The target is the MCM-like protein MJ0961 of Methanocaldococcus jannaschii.

Target sequence: RNEELIETLNELGRKKNIIDILSNYLISQIKGYELVKKAIFLQQIKGAFKFLPDGTPLRRDSHILLITDPGIGKSTMLRRIARLFPQNAYASVTTATGGGLTAIVTREATEIGDGWVVKPGVFVRANEGTACIDELTVDKNVMKYILEAMESQTIHVNKGGINVKLPARCAVLAACNPKRGRFDRNLTVIEQIDIPAPLLSRFDLIFPLMDKPNRKSDEEIAEHILNTHIETATKDYKILGAIDIDGITVDEKLLKYYIIYARSCAYIEENQDLYLGEFDETKLIMPYLTDKAKKMIKKYYLEMRKLGEGDNPIPITARQLEAIIRIAEMHAKARLSDKVEDVDAEVAISIIDDCLKQVAYD

Starting nanobody, numbered sequentially along the chain: EVQLVESGGGVVQPGGSLRLSCAASGFTFSSYTLYWYRQAAGIERELIASIDTGGDTNYVDSVKGRFTISRDNSENTMYLQMNSLRAEDTGLYYCATEYYDFLTGSEYDYWGQGTLVTVSS

Structure prediction before any mutation:
Amino acid sequence: RNEELIETLNELGRKKNIIDILSNYLISQIKGYELVKKAIFLQQIKGAFKFLPDGTPLRRDSHILLITDPGIGKSTMLRRIARLFPQNAYASVTTATGGGLTAIVTREATEIGDGWVVKPGVFVRANEGTACIDELTVDKNVMKYILEAMESQTIHVNKGGINVKLPARCAVLAACNPKRGRFDRNLTVIEQIDIPAPLLSRFDLIFPLMDKPNRKSDEEIAEHILNTHIETATKDYKILGAIDIDGITVDEKLLKYYIIYARSCAYIEENQDLYLGEFDETKLIMPYLTDKAKKMIKKYYLEMRKLGEGDNPIPITARQLEAIIRIAEMHAKARLSDKVEDVDAEVAISIIDDCLKQVAYD
Amino acid sequence: EVQLVESGGGVVQPGGSLRLSCAASGFTFSSYTLYWYRQAAGIERELIASIDTGGDTNYVDSVKGRFTISRDNSENTMYLQMNSLRAEDTGLYYCATEYYDFLTGSEYDYWGQGTLVTVSS
């Protein structure tokens, strides 16, 4: 039964532009922002599962922050990702508490009296998935919980006879507005970020998305929205939201299967249960970094270190090197490859470079 | 200073209704689970309703369908709408809050002074 599905997924993976196509399909309601869409798509694939020599696992999730003008569609992107998998979750920080993000411990009346109940927060619900955090703010009561969840990827509860460790191994896709609600072109991007440096440093990718008024683009957006409403109202004309790729019909279901298949590194392939992703990733053969890709990444990192020696407001550290490697691994997995090649390094570098240039130099 | 102040108690006939209020101050109201407890004479204090930060509610079986807990985060006030009151609902009604700080392990419990509800013919 799965053999036809696997053959279809492998055929898709051989198409050279498949990542561009699928990333645009994933976030089809927003026009433009191809690098952002690609980064978010790759985030869903996850990096290689690897260990240090002492057995310590390396982080494989990349964290993305979107800083946007109003009306760009940041909430649309976040909600879209939150609905992609049952393990993905959405919360708005303006309506959430530190407990609502991590865990709430309350007393509830039960059949035999009152008892302590643990209610998982968004980071715990998003375990093995993506936590979509909208309206990220500098509220210091909330910030410390976000930092802890992103760093340790665990939540420890010890209250009322409950002593449990809740896993919160998730990628974070967060969004907020600039300090003044909208970008001011007279200021640099970094001056307009109202997020304390400790939290900001936890994000591998920071994308400023500015609303540039354009009547032609606004008309195209409006027409796209109107056509979507017309198409959803009509029935039996076509599969809503499907695209055709060289004779293959790609819908939401096939997209989900492709992402799960890419996570499993396709390399282990034909006996896996793609429906639930019930495989032990510690037994998968992860893509390895080729010498050519390694040289390309190292060269870029050293060049950026040299540029950062002066007045660079964002220090270039080993974290950026690790982020480039993770994104290159994600890209290799996304094209169903067992090797991280120079093409994967090129894409990872272009994403990081775009982020750094917009935040540090704009 | 954390304060919880109940109001709305009084004397009511069986089958009647009352609405209790709990005005809160001195803390970030929206961040905490809120509780109503009641205590009849000579009986231990009983949890009767709770409402968490997401608005999820829980009730003891004896009040299900008759009592409704709600919160208004903009007014820092919690309510208990009590309908179809019975003589056994007579008692002192307390609002309470608590939270657990997962980073420090700290626990905080705060109680109001109570408001008396008497159901009598």

All structures and binding effects are predictions from modelled interfaces, not measurements.

The first variant makes the CDR3 replacements Y100Q/L103F in the template (the best design so far), initially the starting nanobody, which has no reliable pose from which to read contacts. With these replacements, predicted affinity stays equally poor. The variant also fails to dock convincingly, and the template is unchanged.

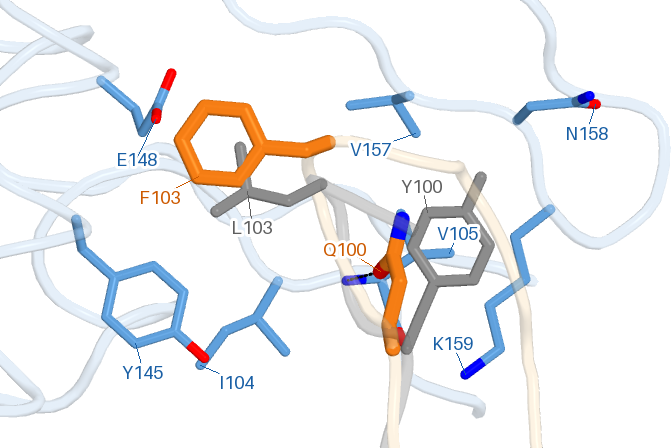
Y100Q/L103F with target V105, Y145, E148 and V157, showing old side chains in gray, new ones in orange and target residues in blue. Each close-up shows one of several predicted models, with close polar atoms joined by dashes; the discussion ignores those that don't recur across predictions.

D101Y/F102L alters the two intervening CDR3 residues, likewise without assignable contacts. The prediction is flat, with binding as poor as before. No dependable pose emerges, and neither replacement is kept.

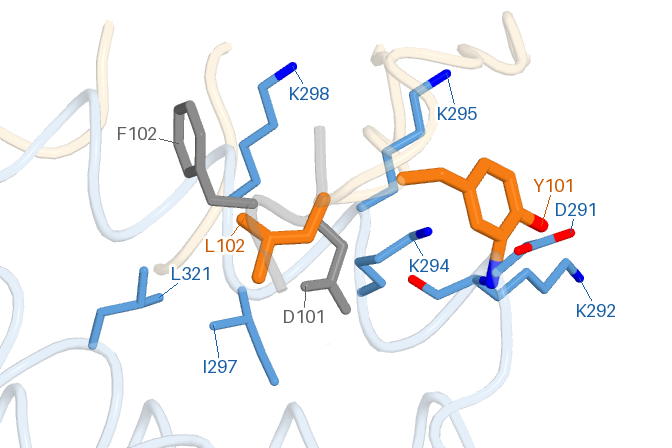
D101Y/F102L with target D291, K294, K295 and K298, the old binder laid onto the new pose.

T33A/E98D shortens one side chain in CDR1 and one in CDR3 of the still unplaced binder. In this variant, predicted binding is enhanced, and it becomes the template. A defined pose appears, with binder A33 against target T106, while binder D98 rests on target W116 and forms a salt bridge with target K159. The shorter acid may suit this spot, although the pair does not separate the two effects.

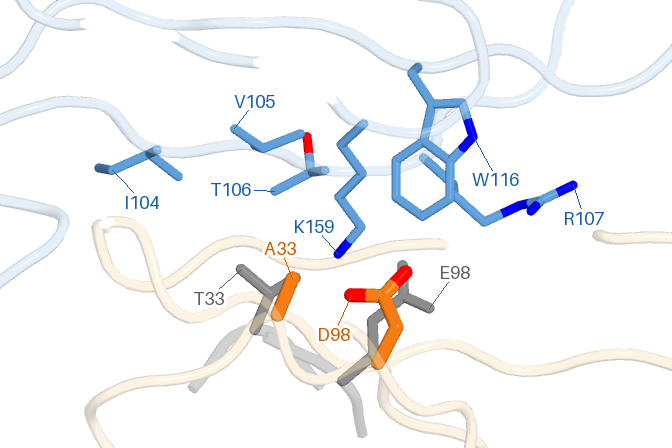
T33A/E98D with target T106, W116 and K159.

N58R replaces a CDR2 asparagine that lies against target E108 and hydrogen-bonds to the backbone of target A109. When arginine goes in, predicted affinity falls. The pose becomes uncertain, and N58 stays. A compact amide that reaches the backbone seems more useful here than a long cation, despite the nearby acid.

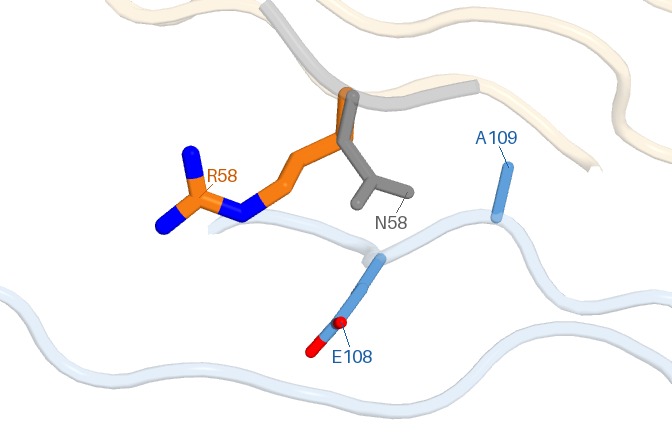
N58R with target E108 and A109.

S31D changes a CDR1 serine that sits against target T97. The computed call is that binding is about flat. The aspartate only grazes that threonine and appears to offer no advantage alone, so the template stands.

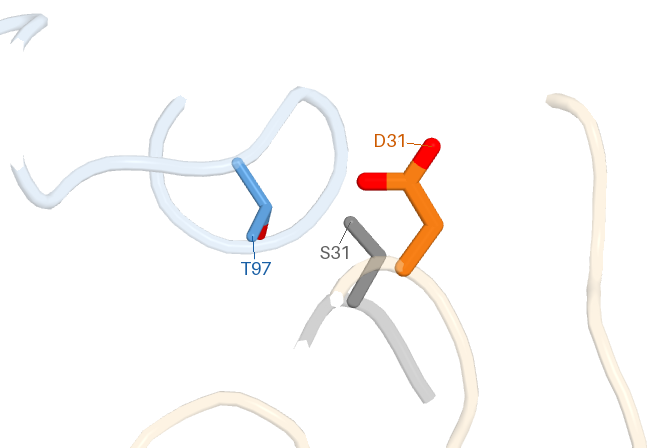
S31D with target T97.

S31D/A33T combines that replacement with a return to threonine at position 33; in the template, these positions contact target T97 and T106, respectively. Modelled binding is enhanced, and both are carried forward. Binder T33 keeps the contact with target T106, and D31 again grazes target T97. Binder Y99 gains a hydrogen bond to target Y145, while binder S50 and D52 lose their polar links to target R107 and K119. Since S31D alone is neutral, threonine appears preferable to alanine in this background, perhaps by filling more space. Its return also points to E98D as the likelier source of the earlier pose.

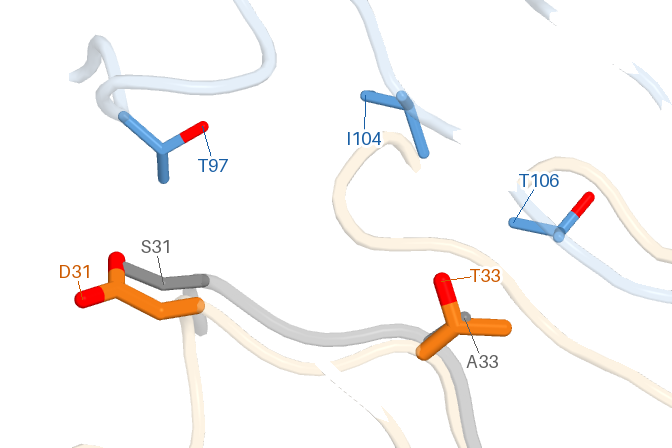
S31D/A33T with target T97, I104 and T106.

Y32H/G54Y/D61K/S106T changes four binder residues that lack persistent target contacts. With all four in place, predicted affinity rises, giving a new template. In CDR2, Y54 covers target G100 and I104 and hydrogen-bonds to the G100 backbone, while framework K61 pairs with target E111. Binder H32 and T106 remain unengaged. Binder D31 settles onto target T97, whereas Y99 and F102 lose their respective interactions with target Y145 and E148. The added aromatic surface and salt bridge are plausible contributors, but neither is isolated.

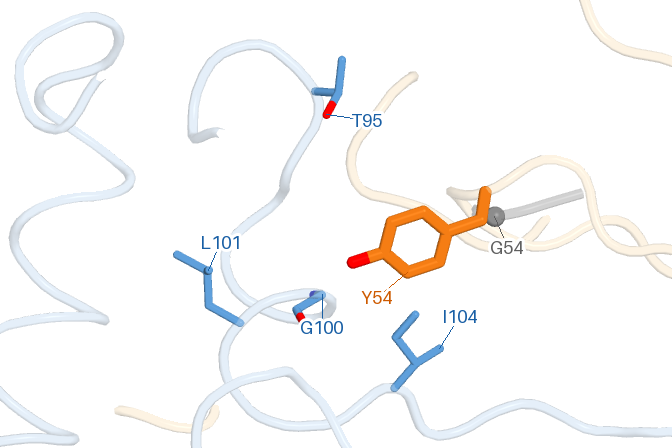
G54Y with target T95, G100, L101 and I104.

H32Y/T33Q replaces a noncontacting histidine and the threonine resting on target T106. Predicted binding is roughly preserved, and the template is retained. Q33 reaches target I104 as well as T106 and hydrogen-bonds to the target V105 backbone, and binder Y35 and S50 also gain hydrogen bonds. These gains may be offset by the loss of the D31 contact with target T97 and the K61 salt bridge to target E111.

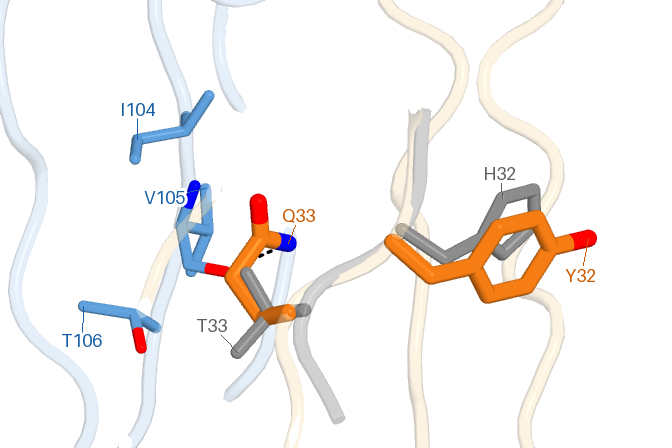
H32Y/T33Q with target I104, V105 and T106.

H32Y/T53Q pairs the same reversion with a change to a CDR2 threonine that brushes target T97 and I104. When these enter the binder, predicted affinity falls slightly, so neither is kept. Q53 hydrogen-bonds to target T97 and lies against I104, but the K61 salt bridge disappears, as does the packing of binder Y100 and F102 against target V157 and I155. The local gain may come at the expense of CDR3 seating.

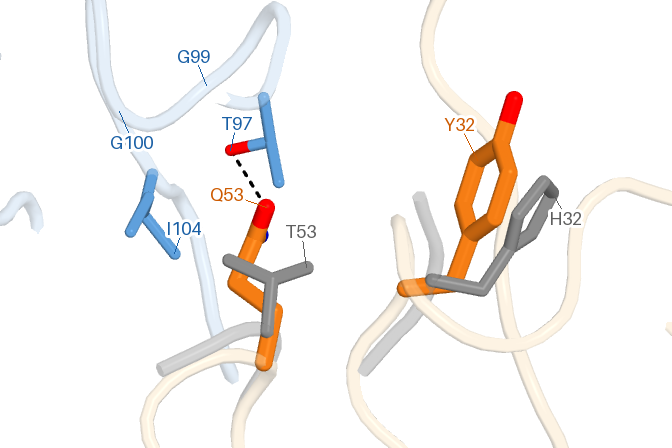
H32Y/T53Q with target T97, G100 and I104.

D52Y/Y54Q/N58W/E107W replaces the binder's salt-bridge partner for target K119, its two residues bonded to the backbone at target G100 and A109, and a glutamate skimming target K159 and G160. The prediction is that binding is sharply down. No credible pose remains, and the variant is dropped. Removing several CDR2 interactions while adding bulky rings probably disrupts the fit, though no single replacement can be blamed.

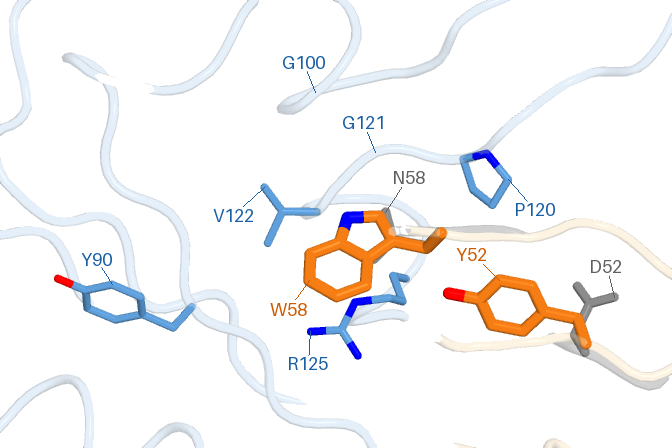
D52Y/N58W with target Y90, G100, P120 and R125, the old binder laid onto the new pose.

H32Y/Y110S alters two binder positions with no lasting hold on the target. Computed binding is diminished, and the template stands. Neither new residue engages the target either, so the contacts do not explain the result.

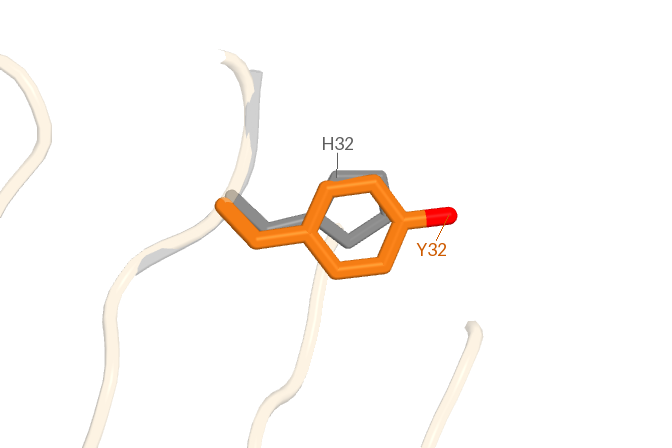
H32Y, with no target residue close enough to be drawn.

D98M/Y99D/D101L acts on CDR3, where D98 contacts target W116 and K159, Y99 lightly meets target Y145 and K159, and D101 hydrogen-bonds to target Y145. With these replacements, predicted affinity falls steeply. The binder can no longer be placed reliably, and all three are discarded. Methionine and leucine cannot reproduce the aspartates' polar interactions, a likely cost, although Y99D may also contribute.

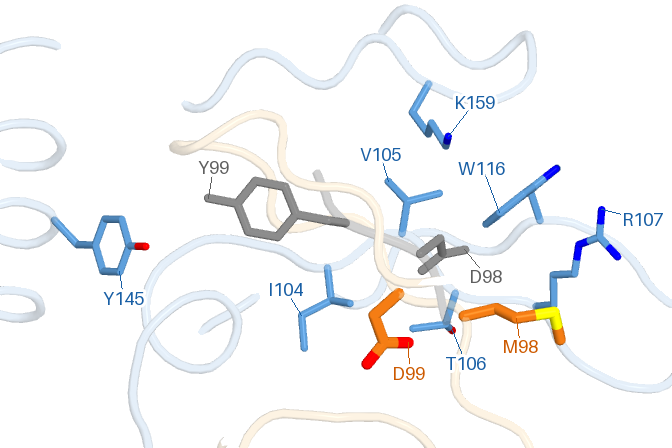
D98M/Y99D with target W116, Y145 and K159.

S30R/H32Y/F102W/T106S/Y110H changes a serine that grazes target T97, three noncontacting residues, and F102, which nestles among target A103, V105, I155 and V157. The computed call is that binding is up, and all five enter the template. Binder W102 hydrogen-bonds to target T102 and lies against target Y145, E148 and I155, while R30 only skims target T94, T95 and T97. Binder Y100 and D101 gain packing against target V105 and Y145, respectively. Binder E107 takes over the target K159 salt bridge from D98, and the K61 bridge is lost. The indole, offering both a broad surface and a hydrogen-bond donor, is a plausible cause, but it is not tested alone.

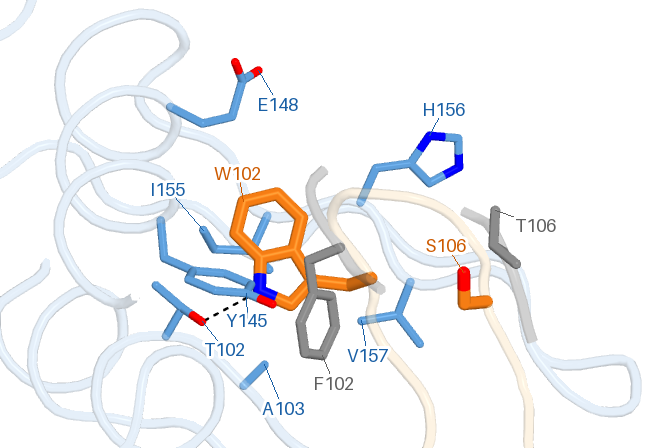
F102W/T106S with target T102, Y145, E148 and I155.

Y32H/D109E replaces two binder residues without stable target contacts. Predicted binding is slightly enhanced, and the variant becomes the template. H32 and E109 also stay unengaged, leaving the small gain unexplained.

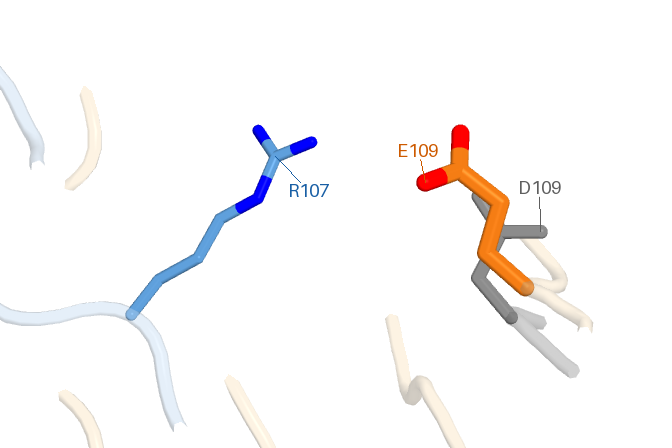
D109E with target R107.

H32Y/Y99H/E109Q changes those same positions along with Y99, which has made only glancing contact with target Y145 and K159. When the three are introduced, predicted affinity falls, and none is kept. No new side chain holds the target. Elsewhere, binder Y37 loses its hydrogen bond to target D114, and binder L47 and Y54 lose packing against target A109 and I104. This suggests an indirect shift in how the binder sits.

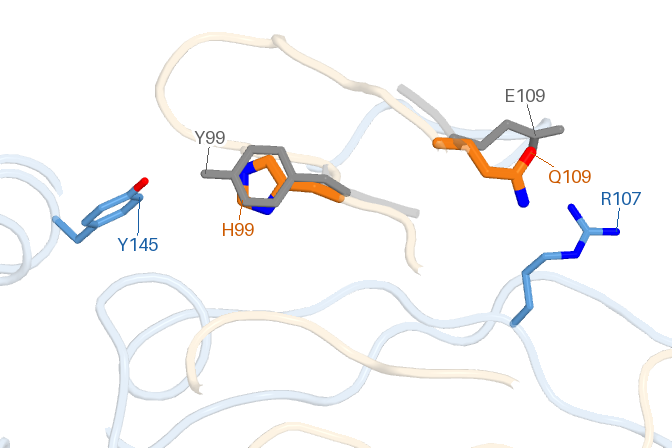
Y99H/E109Q with target R107 and Y145.

T53W enlarges the threonine that brushes target T97 and I104. The prediction is that binding is down, so T53 stays. The tryptophan spreads over target T95, A96, T97, G100 and I104, yet binder Y37, L47 and D52 lose interactions with target D114, A109 and I104, respectively. As with glutamine, a larger residue here may gain local contact by displacing other parts of the interface.

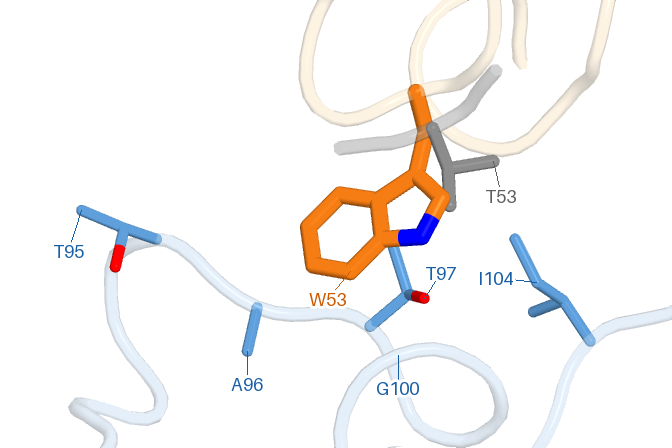
T53W with target T95, A96, T97, G100 and I104.

T33Q/K61A/K64Q replaces the threonine against target T106 and two framework lysines, of which K61 grazes target E111 and K64 has no regular partner. Modelled binding is essentially preserved, and the template is unchanged. Q33 again hydrogen-bonds to the target V105 backbone, and binder Y35 to target T106, but binder Y37 loses its bond to target D114. The changes appear to balance, and neither lysine seems essential in this background.

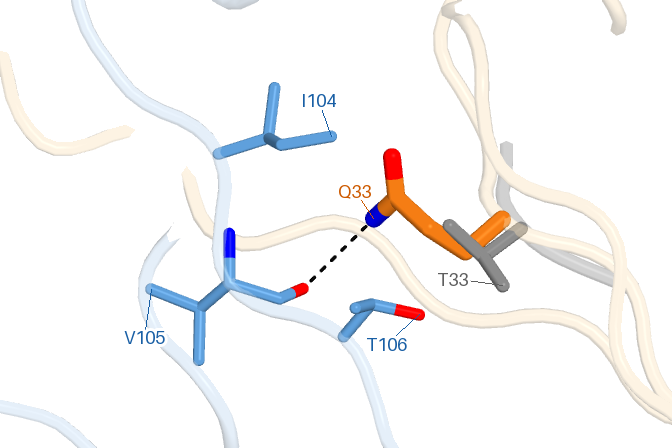
T33Q with target I104, V105 and T106.

The best design overall is the template established by Y32H/D109E, which differs from the start by S30R/S31D/Y32H/G54Y/D61K/E98D/F102W/D109E/Y110H. Its predicted binding is far better than that of the starting nanobody, with moderate confidence in the modelled interface.

Final sequence: EVQLVESGGGVVQPGGSLRLSCAASGFTFRDHTLYWYRQAAGIERELIASIDTYGDTNYVKSVKGRFTISRDNSENTMYLQMNSLRAEDTGLYYCATDYYDWLTGSEYEHWGQGTLVTVSS

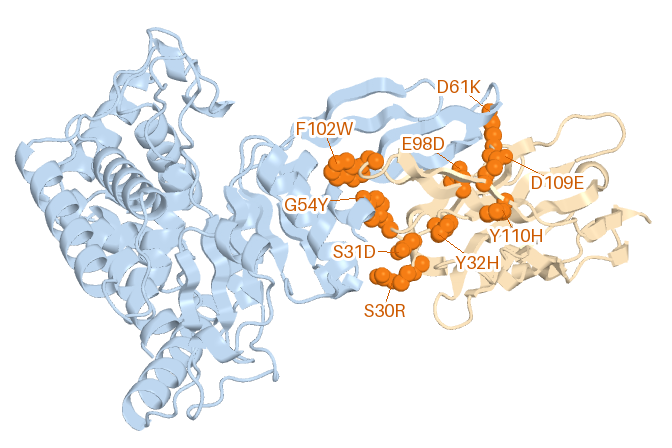
The whole final complex, with the target pale blue, the binder pale orange and side chains that differ from the start as orange spheres.

Against this target, the predictions favor a CDR3 that combines large hydrophobic side chains with well-placed acids. Binder Y100 lies along target V105 and V157 to K159, while binder W102 and L103 cover the helical surface around target Y145 and E148, the indole also bonding to target T102. Among the binder's acids, a short D98 fits against target W116, D101 hydrogen-bonds to target Y145, and E107 pairs with target K159.

In CDR2, they favor an aspartate at 52 for target K119, a tyrosine at 54 for target G100 and I104, and an asparagine at 58 for the target A109 backbone. In CDR1, D31 meets target T97, and position 33 accepts threonine or glutamine against target T106. Binder Y35, Y37, L47 and V60 complete the interface around target R107 to A109 and D114. Many of these preferences rest on grouped replacements or on contacts alone.

The predictions disfavor arginine at binder position 58, bulk at 53, and wholesale replacement of the polar contacts in CDR2 or CDR3. Extra contact at one position tends to bring no predicted benefit when it loosens the rest of the interface.